Fitting a minibinder to a class I and II aminotransferase

This site asks a binder to cover oily side chains while accommodating the charges beside them. The target, an aminotransferase class I and II from Roseovarius marisflavi, presents helices rich in methionine, leucine and aromatic residues, interspersed with arginines and adjoined by loops and strands. The binder is a helical miniprotein of 63 residues.

Target sequence: MPQPALAEFMQSGDFATHLRRMRRTYAKRQASLVRALEGAAGYLDVRNDPSGMHLCCDLRGGIGVSDAEISARATEQGLCVRALSSHAVLPDPPEALLLGYAAFDEATLGRAATTLVAVLRDLAKPL

Starting binder: SDELEEIAREFAEAFDKNPDKFAEFLDTPEGREFRELAADPGFHMFLKKHYPKFADFLSQFLP

Predicted starting complex, target first:
Amino acid sequence: MPQPALAEFMQSGDFATHLRRMRRTYAKRQASLVRALEGAAGYLDVRNDPSGMHLCCDLRGGIGVSDAEISARATEQGLCVRALSSHAVLPDPPEALLLGYAAFDEATLGRAATTLVAVLRDLAKPL
Amino acid sequence: SDELEEIAREFAEAFDKNPDKFAEFLDTPEGREFRELAADPGFHMFLKKHYPKFADFLSQFLP
């Protein structure tokens, strides 16, 4: 493969710069989503996912609803929320939500978090 | 406009100029990073809406 031609192509499109911009933007949006999910602290334990561009949120014990049920309801409300148990290869996978944040600004993430909290309050067992 | 929308446009334009070279880029370390970053569902949905040829092309390289 002609290495100089590929390098020139990547440089002419500023690929290294754009990758840095993507990483920076995703980091800002992840931080915004973590802050917006403070209202969900009674339902979710938010953790970092060091490998990806998703925020992984473990369901707290006693919530009384599955990650798949939450995901289905949230999807009906227009959210990008995936159930971890639907993607696990283990026989008894942990219950968690995978939240995407990359293509959304802070205001959109704030509204999505508010909607998710409402879904959780509606589905979770009252205490 | 949104920063990620501008970035998506820049990569889509680069793909349009030389799709074969873009495919070669995707096999470099930087290209593997781009594939990981572009796998975000929100970013993918944006590309499908505004750059459908580029989105269809990229779907061959996403996990």

All structures and changes in binding described here are predictions, not measurements. Mutations are always in the binder, and each variant is compared with the baseline, the best design so far.

Q: What does Phe25Trp + Phe43Met do? Phe25, in binder helix 2, rests on target Met10 and Phe15, while Phe43, in helix 4, touches target Met22.

A: The pair is predicted to be beneficial and becomes the baseline. Trp25 keeps both partners, whereas Met43 only grazes target Tyr26 and Ala103. Binder Glu3 also gains a hydrogen bond to target Thr25. The larger indole may cover the nonpolar patch more fully, but neither mutation can be credited alone.

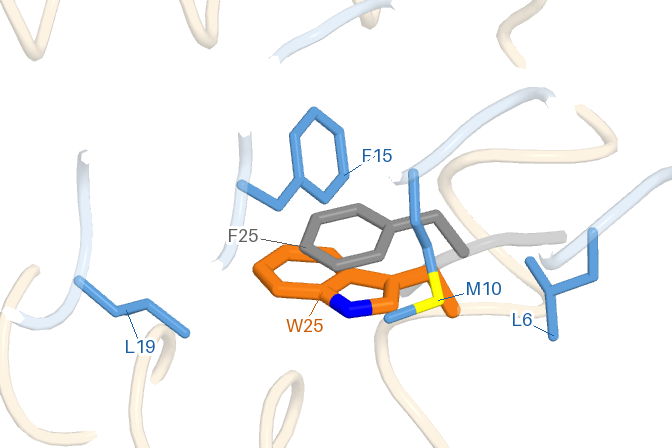
Phe25Trp near target Leu6, Met10, Phe15 and Leu19, with the old side chain gray, the new one orange and target residues blue. Only one of the repeated predictions is pictured each time, with dashes for its possible hydrogen bonds; the text counts only contacts that most of the models share.

Q: How does Leu4Ile fare? Leu4, in helix 1, contacts target Met22, Thr25, Tyr26 and Ala102.

A: It is computed to be favorable and is carried forward. Ile4 keeps the first three partners and lets go of Ala102, while binder Asp40 gains contact with target Tyr101 and binder Met43 settles against target Tyr26. The altered shape may let neighboring side chains fit better.

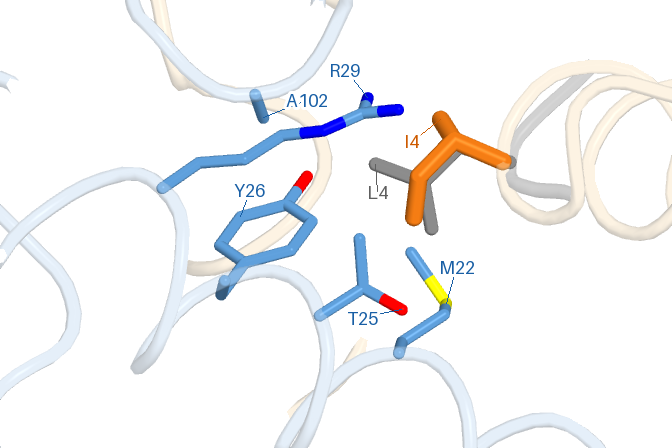
Leu4Ile beside target Met22, Thr25, Tyr26, Arg29 and Ala102.

Q: Asn18, in the loop after helix 1, hydrogen-bonds to target Gln3 and touches target Phe9. What follows from Asn18Leu?

A: The mutation is predicted to be deleterious and is dropped. Leucine still meets Phe9 but cannot make the hydrogen bond, and binder Lys21 loses its bond to the backbone of target Pro4. Those losses may not explain the result; asparagine could also suit the shape of the loop better.

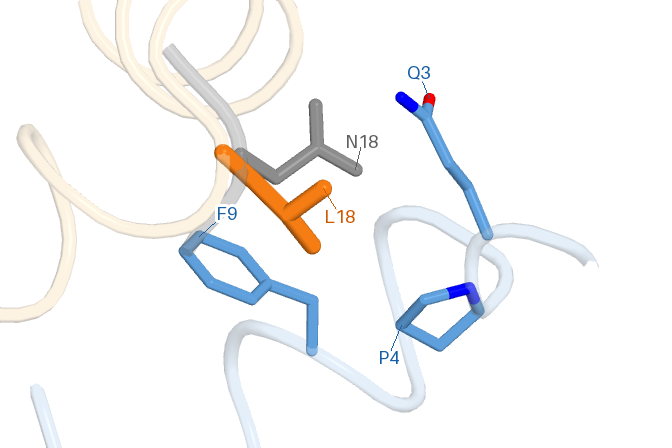
Asn18Leu with target Gln3, Pro4 and Phe9.

Q: What about Glu3Asp + Asp40Tyr? Glu3, in helix 1, forms a salt bridge with target Arg21 and a hydrogen bond to Thr25. Asp40, in the loop before helix 4, lies along target Gly100, Tyr101 and Ala102, hydrogen-bonding to the backbone of the last two.

A: Together they are predicted to be neutral, so the baseline stays. Asp3 retains only the salt bridge. Tyr40 touches target Tyr26, Met53, Tyr101 and Ala102, and trades the old backbone bonds for one to target Ser51. Added packing may offset the lost polar contacts.

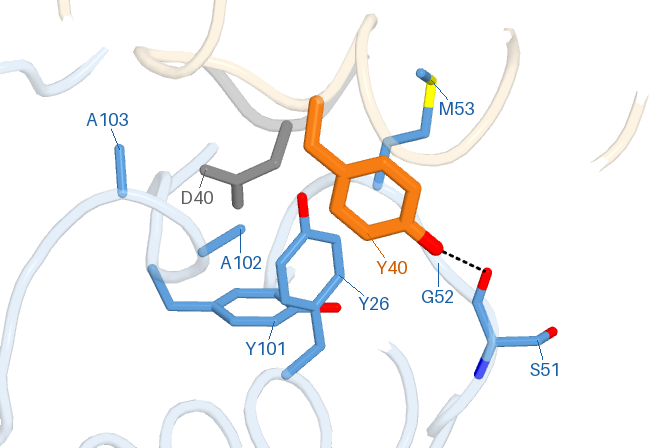
Asp40Tyr among target Tyr26, Ser51, Met53, Tyr101 and Ala102.

Q: Phe11, in helix 1, sits against target Phe15, His18 and Leu19. Glu33, in helix 3, pairs with target Arg23 and touches Met53. How does Phe11Gln + Glu33Arg turn out?

A: It is predicted to be severely damaging and is discarded. No reliable bound arrangement emerges, so the new contacts are unknown. A polar amide on a largely oily patch and a positive charge facing arginine are both plausible causes.

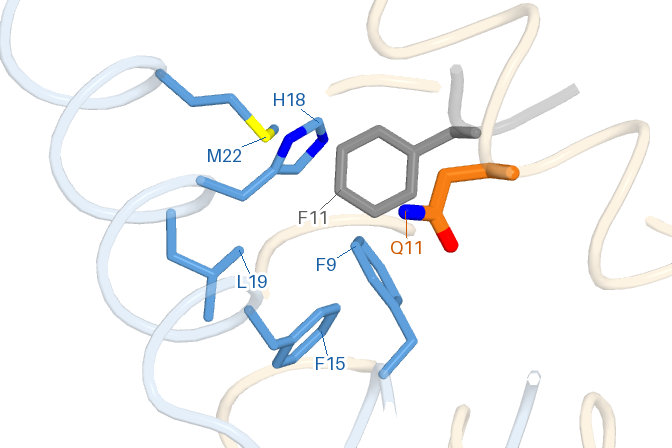
Phe11Gln near target Phe9, Phe15, His18, Leu19 and Met22.

Q: What is the effect of Lys21Ile? Lys21, in helix 2, touches target Leu6 and Phe9 and hydrogen-bonds to the backbone of target Pro4.

A: The change is predicted to be tolerated, without displacing the baseline. Ile21 keeps both nonpolar contacts and gives up the hydrogen bond, which suggests that this bond contributes little.

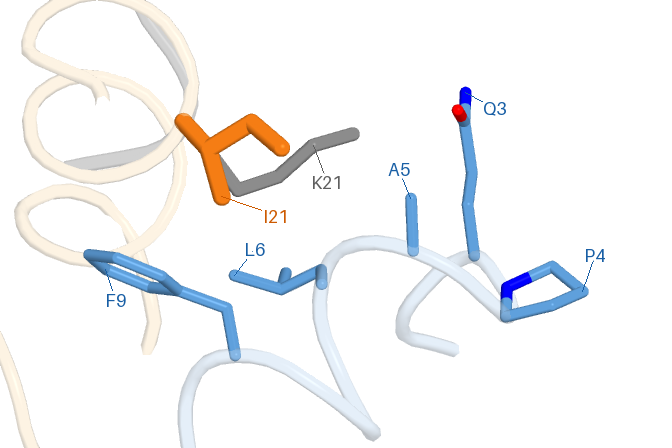
Lys21Ile beside target Pro4, Leu6 and Phe9.

Q: And Glu3Gln + Met43Ile? Glu3 engages target Arg21 and Thr25, while Met43 leans on target Tyr26.

A: This variant is computed to be strongly unfavorable and is not kept. Gln3 makes only glancing contact and has no charge for a salt bridge. Ile43 meets target Ala103 instead of Tyr26, and binder Phe34 loses target Met22. The missing charge, the disturbed packing or both could be responsible.

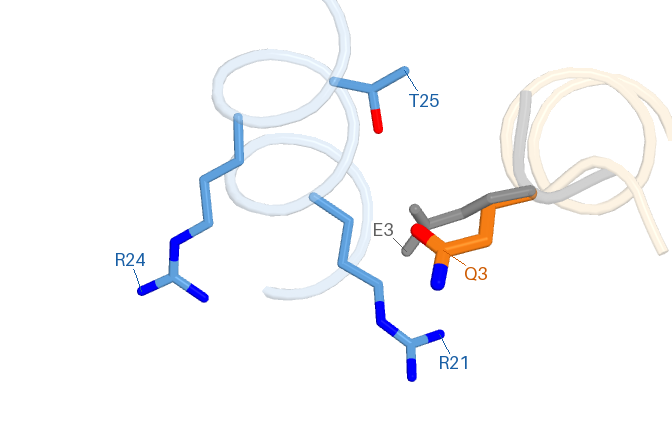
Glu3Gln with target Arg21, Arg24 and Thr25.

Q: Glu24, in helix 2, touches target Leu6. What does Glu24Gln change?

A: It is predicted to be neutral, and Glu24 remains. The similarly sized glutamine keeps the Leu6 contact, so the charge appears dispensable. Binder Asn18 and Lys21 lose their hydrogen bonds to the target at no evident cost, which weakens those bonds as an explanation for Asn18Leu.

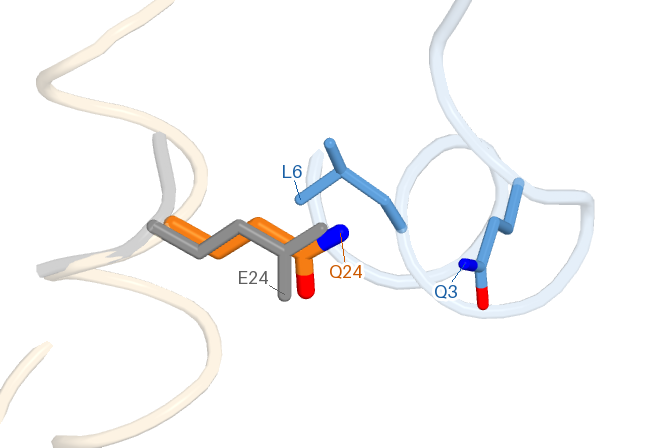
Glu24Gln near target Gln3 and Leu6.

Q: What comes of Ile4Leu + Pro41Ser? Ile4 contacts target Met22, Thr25 and Tyr26. Pro41, at the start of helix 4, lies against target Arg82, Leu98, Leu99 and Gly100.

A: The combination is predicted to be highly deleterious and is rejected. Leu4 adds target Arg29, but Ser41 leaves all of proline's partners for target Tyr26. Binder Asp2 loses its salt bridge to Arg29, and binder Glu3 its bond to Thr25. Reverting position 4 undoes an earlier gain, and losing proline's rigid, nonpolar ring may add to the cost.

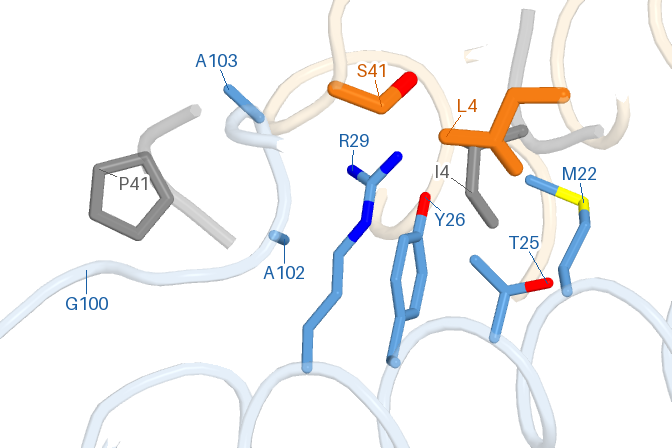
Ile4Leu + Pro41Ser with target Met22, Thr25, Tyr26, Arg29 and Gly100.

Q: How does Lys21Thr compare, given that lysine reaches target Pro4, Leu6 and Phe9?

A: It is computed to be neutral, leaving the baseline in place. Thr21 still touches Leu6 and Phe9 without bonding to Pro4. A long side chain seems unnecessary here.

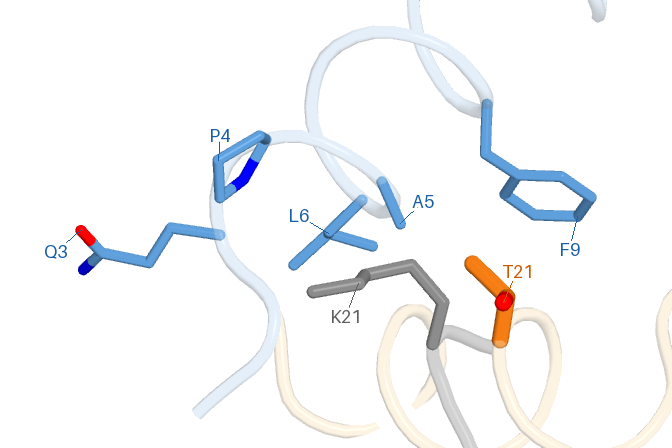
Lys21Thr alongside target Pro4, Leu6 and Phe9.

Q: Lys21Glu reverses the charge next to those same target residues. What results?

A: The reversal is predicted to be tolerated but is not adopted. Glu21 touches only Leu6. Elsewhere, binder Glu6 loses its salt bridge to target Arg21, and binder Glu10 gains a hydrogen bond to target His18. Position 21 appears to be a permissive edge of the interface.

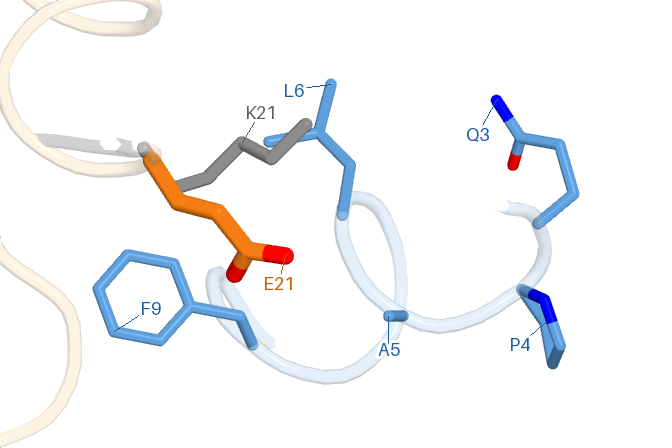
Lys21Glu facing target Pro4, Leu6 and Phe9.

Q: What happens with Glu36Met? Glu36, in helix 3, touches target Met53 and hydrogen-bonds to target His54.

A: This mutation is predicted to be neutral, so the baseline stands. Met36 lies against both residues, perhaps replacing the hydrogen bond with packing of similar worth.

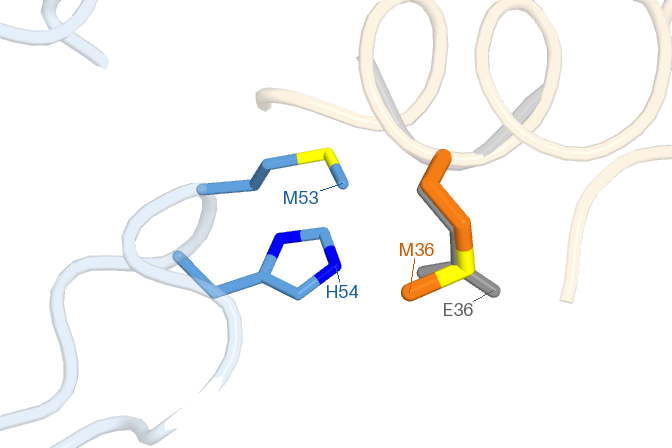
Glu36Met next to target Met53 and His54.

Q: Phe11 covers target Phe15, His18 and Leu19, and Glu24 touches target Leu6. What does Phe11Gly + Glu24Tyr do?

A: The pair is computed to be very unfavorable and is set aside, with no trustworthy model of the complex. Glycine removes the whole nonpolar side chain and tends to destabilize helices, making it a likely cause, though the bulky tyrosine cannot be excluded.

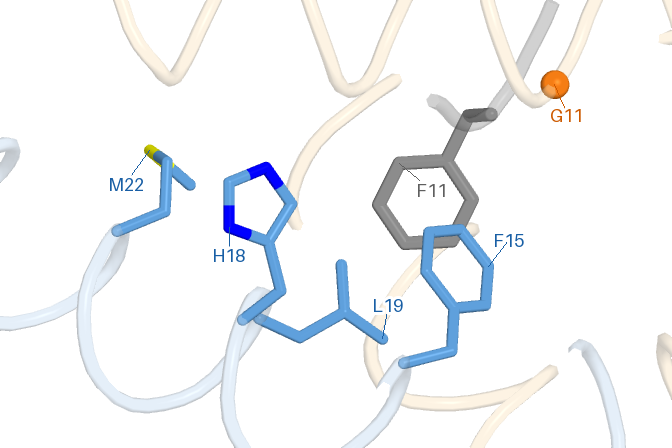
Phe11Gly by target Phe15, His18, Leu19 and Met22.

Q: Ile4Phe puts a ring where isoleucine meets target Met22, Thr25 and Tyr26. How does it fare?

A: It is predicted to be tolerated, and Ile4 stays. Phe4 keeps Tyr26 but exchanges the other partners for target Ala102 and Ala103, while binder Met43 loses Tyr26. The pocket seems to accept more than one nonpolar shape, and the contacts do not explain why leucine does less well.

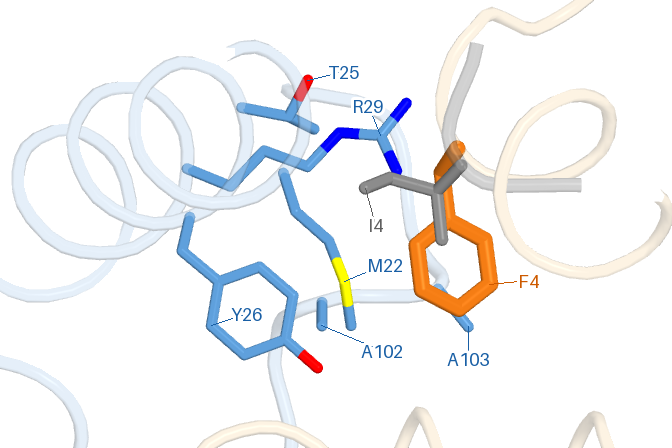
Ile4Phe among target Met22, Thr25, Tyr26, Ala102 and Ala103.

Q: What about Glu33Leu + Phe34Asn, both in helix 3? Glu33 contacts target Arg23 and Met53, and Phe34 rests on target Leu19 and Met22.

A: The variant is predicted to be severely damaging and is dropped. The binder finds no dependable placement. Leucine cannot form the salt bridge to Arg23, and asparagine puts a small polar group against an oily surface, so either could contribute.

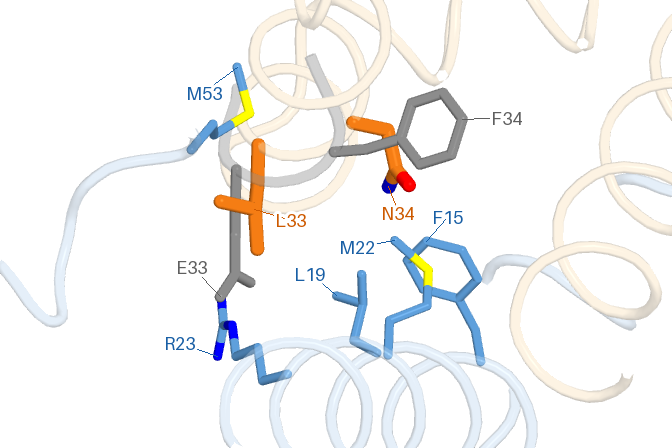
Glu33Leu + Phe34Asn near target Leu19, Met22, Arg23 and Met53.

Q: What is the outcome of Glu33Thr + Glu36Ser? Both glutamates touch target Met53, with Glu33 also paired to target Arg23 and Glu36 bonded to target His54.

A: The double change is computed to be neutral and is not retained. Thr33 only brushes Arg23 and Met53, while Ser36 keeps just Met53. The salt bridge therefore seems optional, pointing to the loss of Phe34 as the likelier problem in the previous variant.

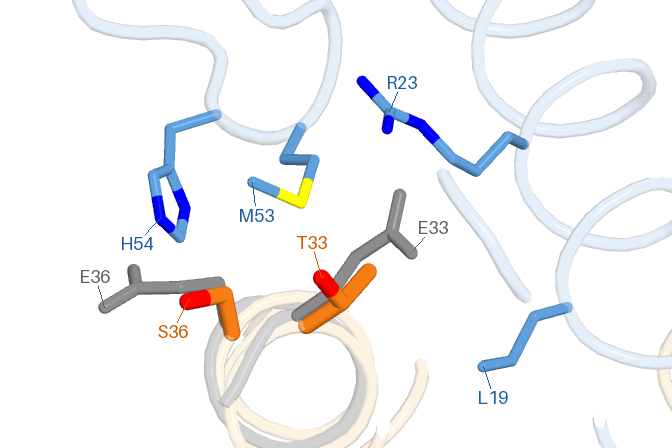
Glu33Thr + Glu36Ser with target Arg23, Met53 and His54.

Q: Asp40Glu lengthens the side chain that lies along target Gly100, Tyr101 and Ala102. What does that do?

A: It is predicted to be advantageous and gives a new baseline. Glu40 preserves the hydrogen bonds to the backbone of Tyr101 and Ala102, and touches target Tyr26 in place of Gly100. The extra methylene plausibly adds packing against the ring while keeping the carboxylate within reach of the loop.

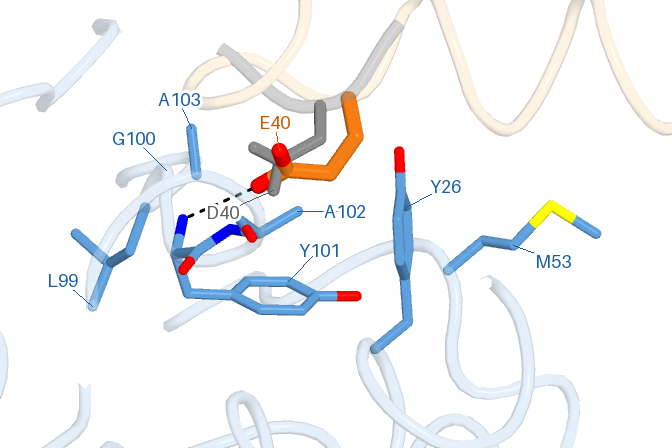
Asp40Glu beside target Tyr26, Gly100, Tyr101 and Ala102.

Q: His44, in helix 4, makes only faint contact with target Arg82. How does His44Tyr turn out?

A: It is predicted to be neutral, and His44 is kept. Tyr44 has no persistent partner on the target, suggesting that this position lies outside the main interface.

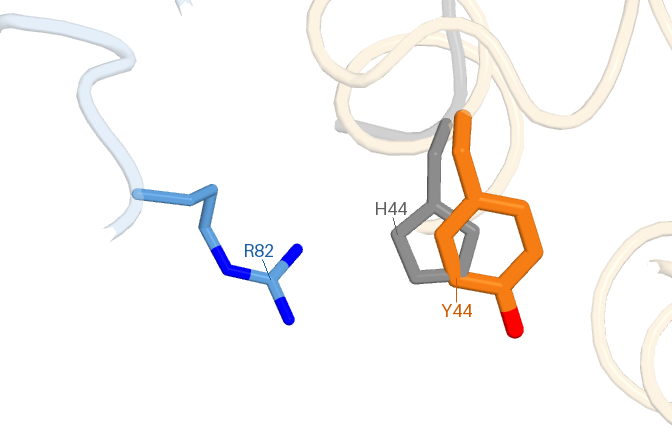
His44Tyr near target Arg82.

Q: What does Phe11Val do to the position that covers target Phe15, His18 and Leu19?

A: Valine is predicted to be tolerated, so the baseline is unchanged. Val11 touches only Phe15, while binder Glu10 gains a hydrogen bond to target His18 and binder Glu30 one to the backbone of target Ala16. Taken with the glutamine and glycine variants, this suggests that nonpolar character matters more than an aromatic ring, although both of those carried a second mutation.

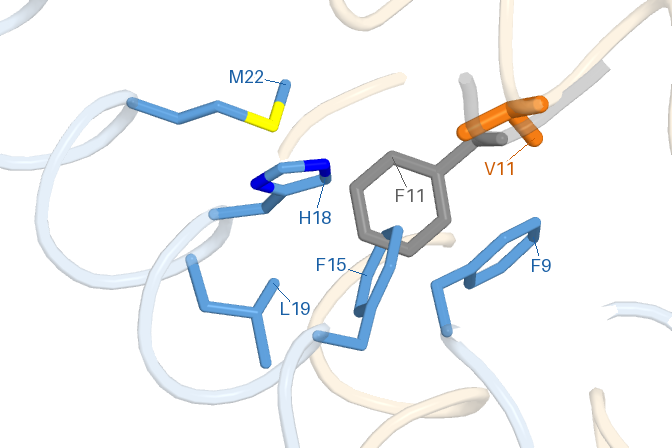
Phe11Val with target Phe15, His18 and Leu19.

The best design carries Leu4Ile + Phe25Trp + Asp40Glu + Phe43Met. It is predicted to bind far better than the starting binder, with a confidently modelled interface.

Final binder: SDEIEEIAREFAEAFDKNPDKFAEWLDTPEGREFRELAAEPGMHMFLKKHYPKFADFLSQFLP

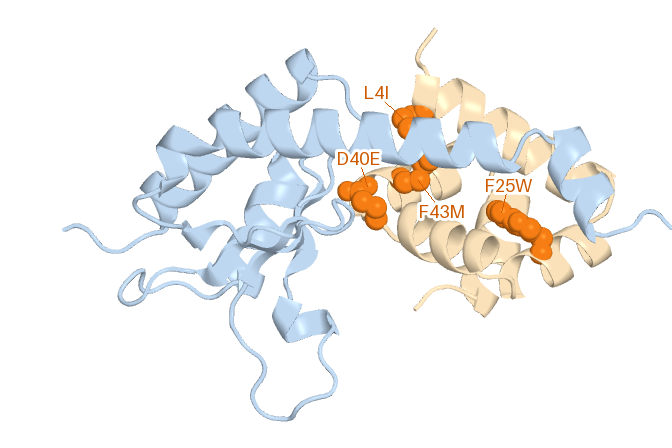
The final complex, with the target pale blue, the binder pale orange and side chains that differ from the start shown as orange spheres.

The predictions favor continuous nonpolar cover over the target's helices. Binder Ile4, or phenylalanine equally well, meets target Tyr26. Phe11 and Trp25 cover target Phe15, with valine sufficient at 11, and Phe34 covers target Leu19 and Met22. Binder Ile7, Phe22 and Leu37 extend this surface but are untested. Trp25 and Met43 earn their place only as a pair, and Met43 has no steady target contact in the final model.

Around that core, the predictions favor glutamate at binder position 40, bonded to the backbone of target Tyr101 and Ala102, and asparagine over leucine at 18. They also support keeping Pro41 and an acid at 3 facing target Arg21, though that evidence comes from paired mutations. Binder positions 21, 24, 33, 36 and 44 each accept at least one substitution with no predicted gain. The changes to avoid are those found in the variants with the largest predicted losses, above all glycine or a polar side chain at 11, a polar side chain at 34, and possibly a positive charge at 33 opposite target Arg23.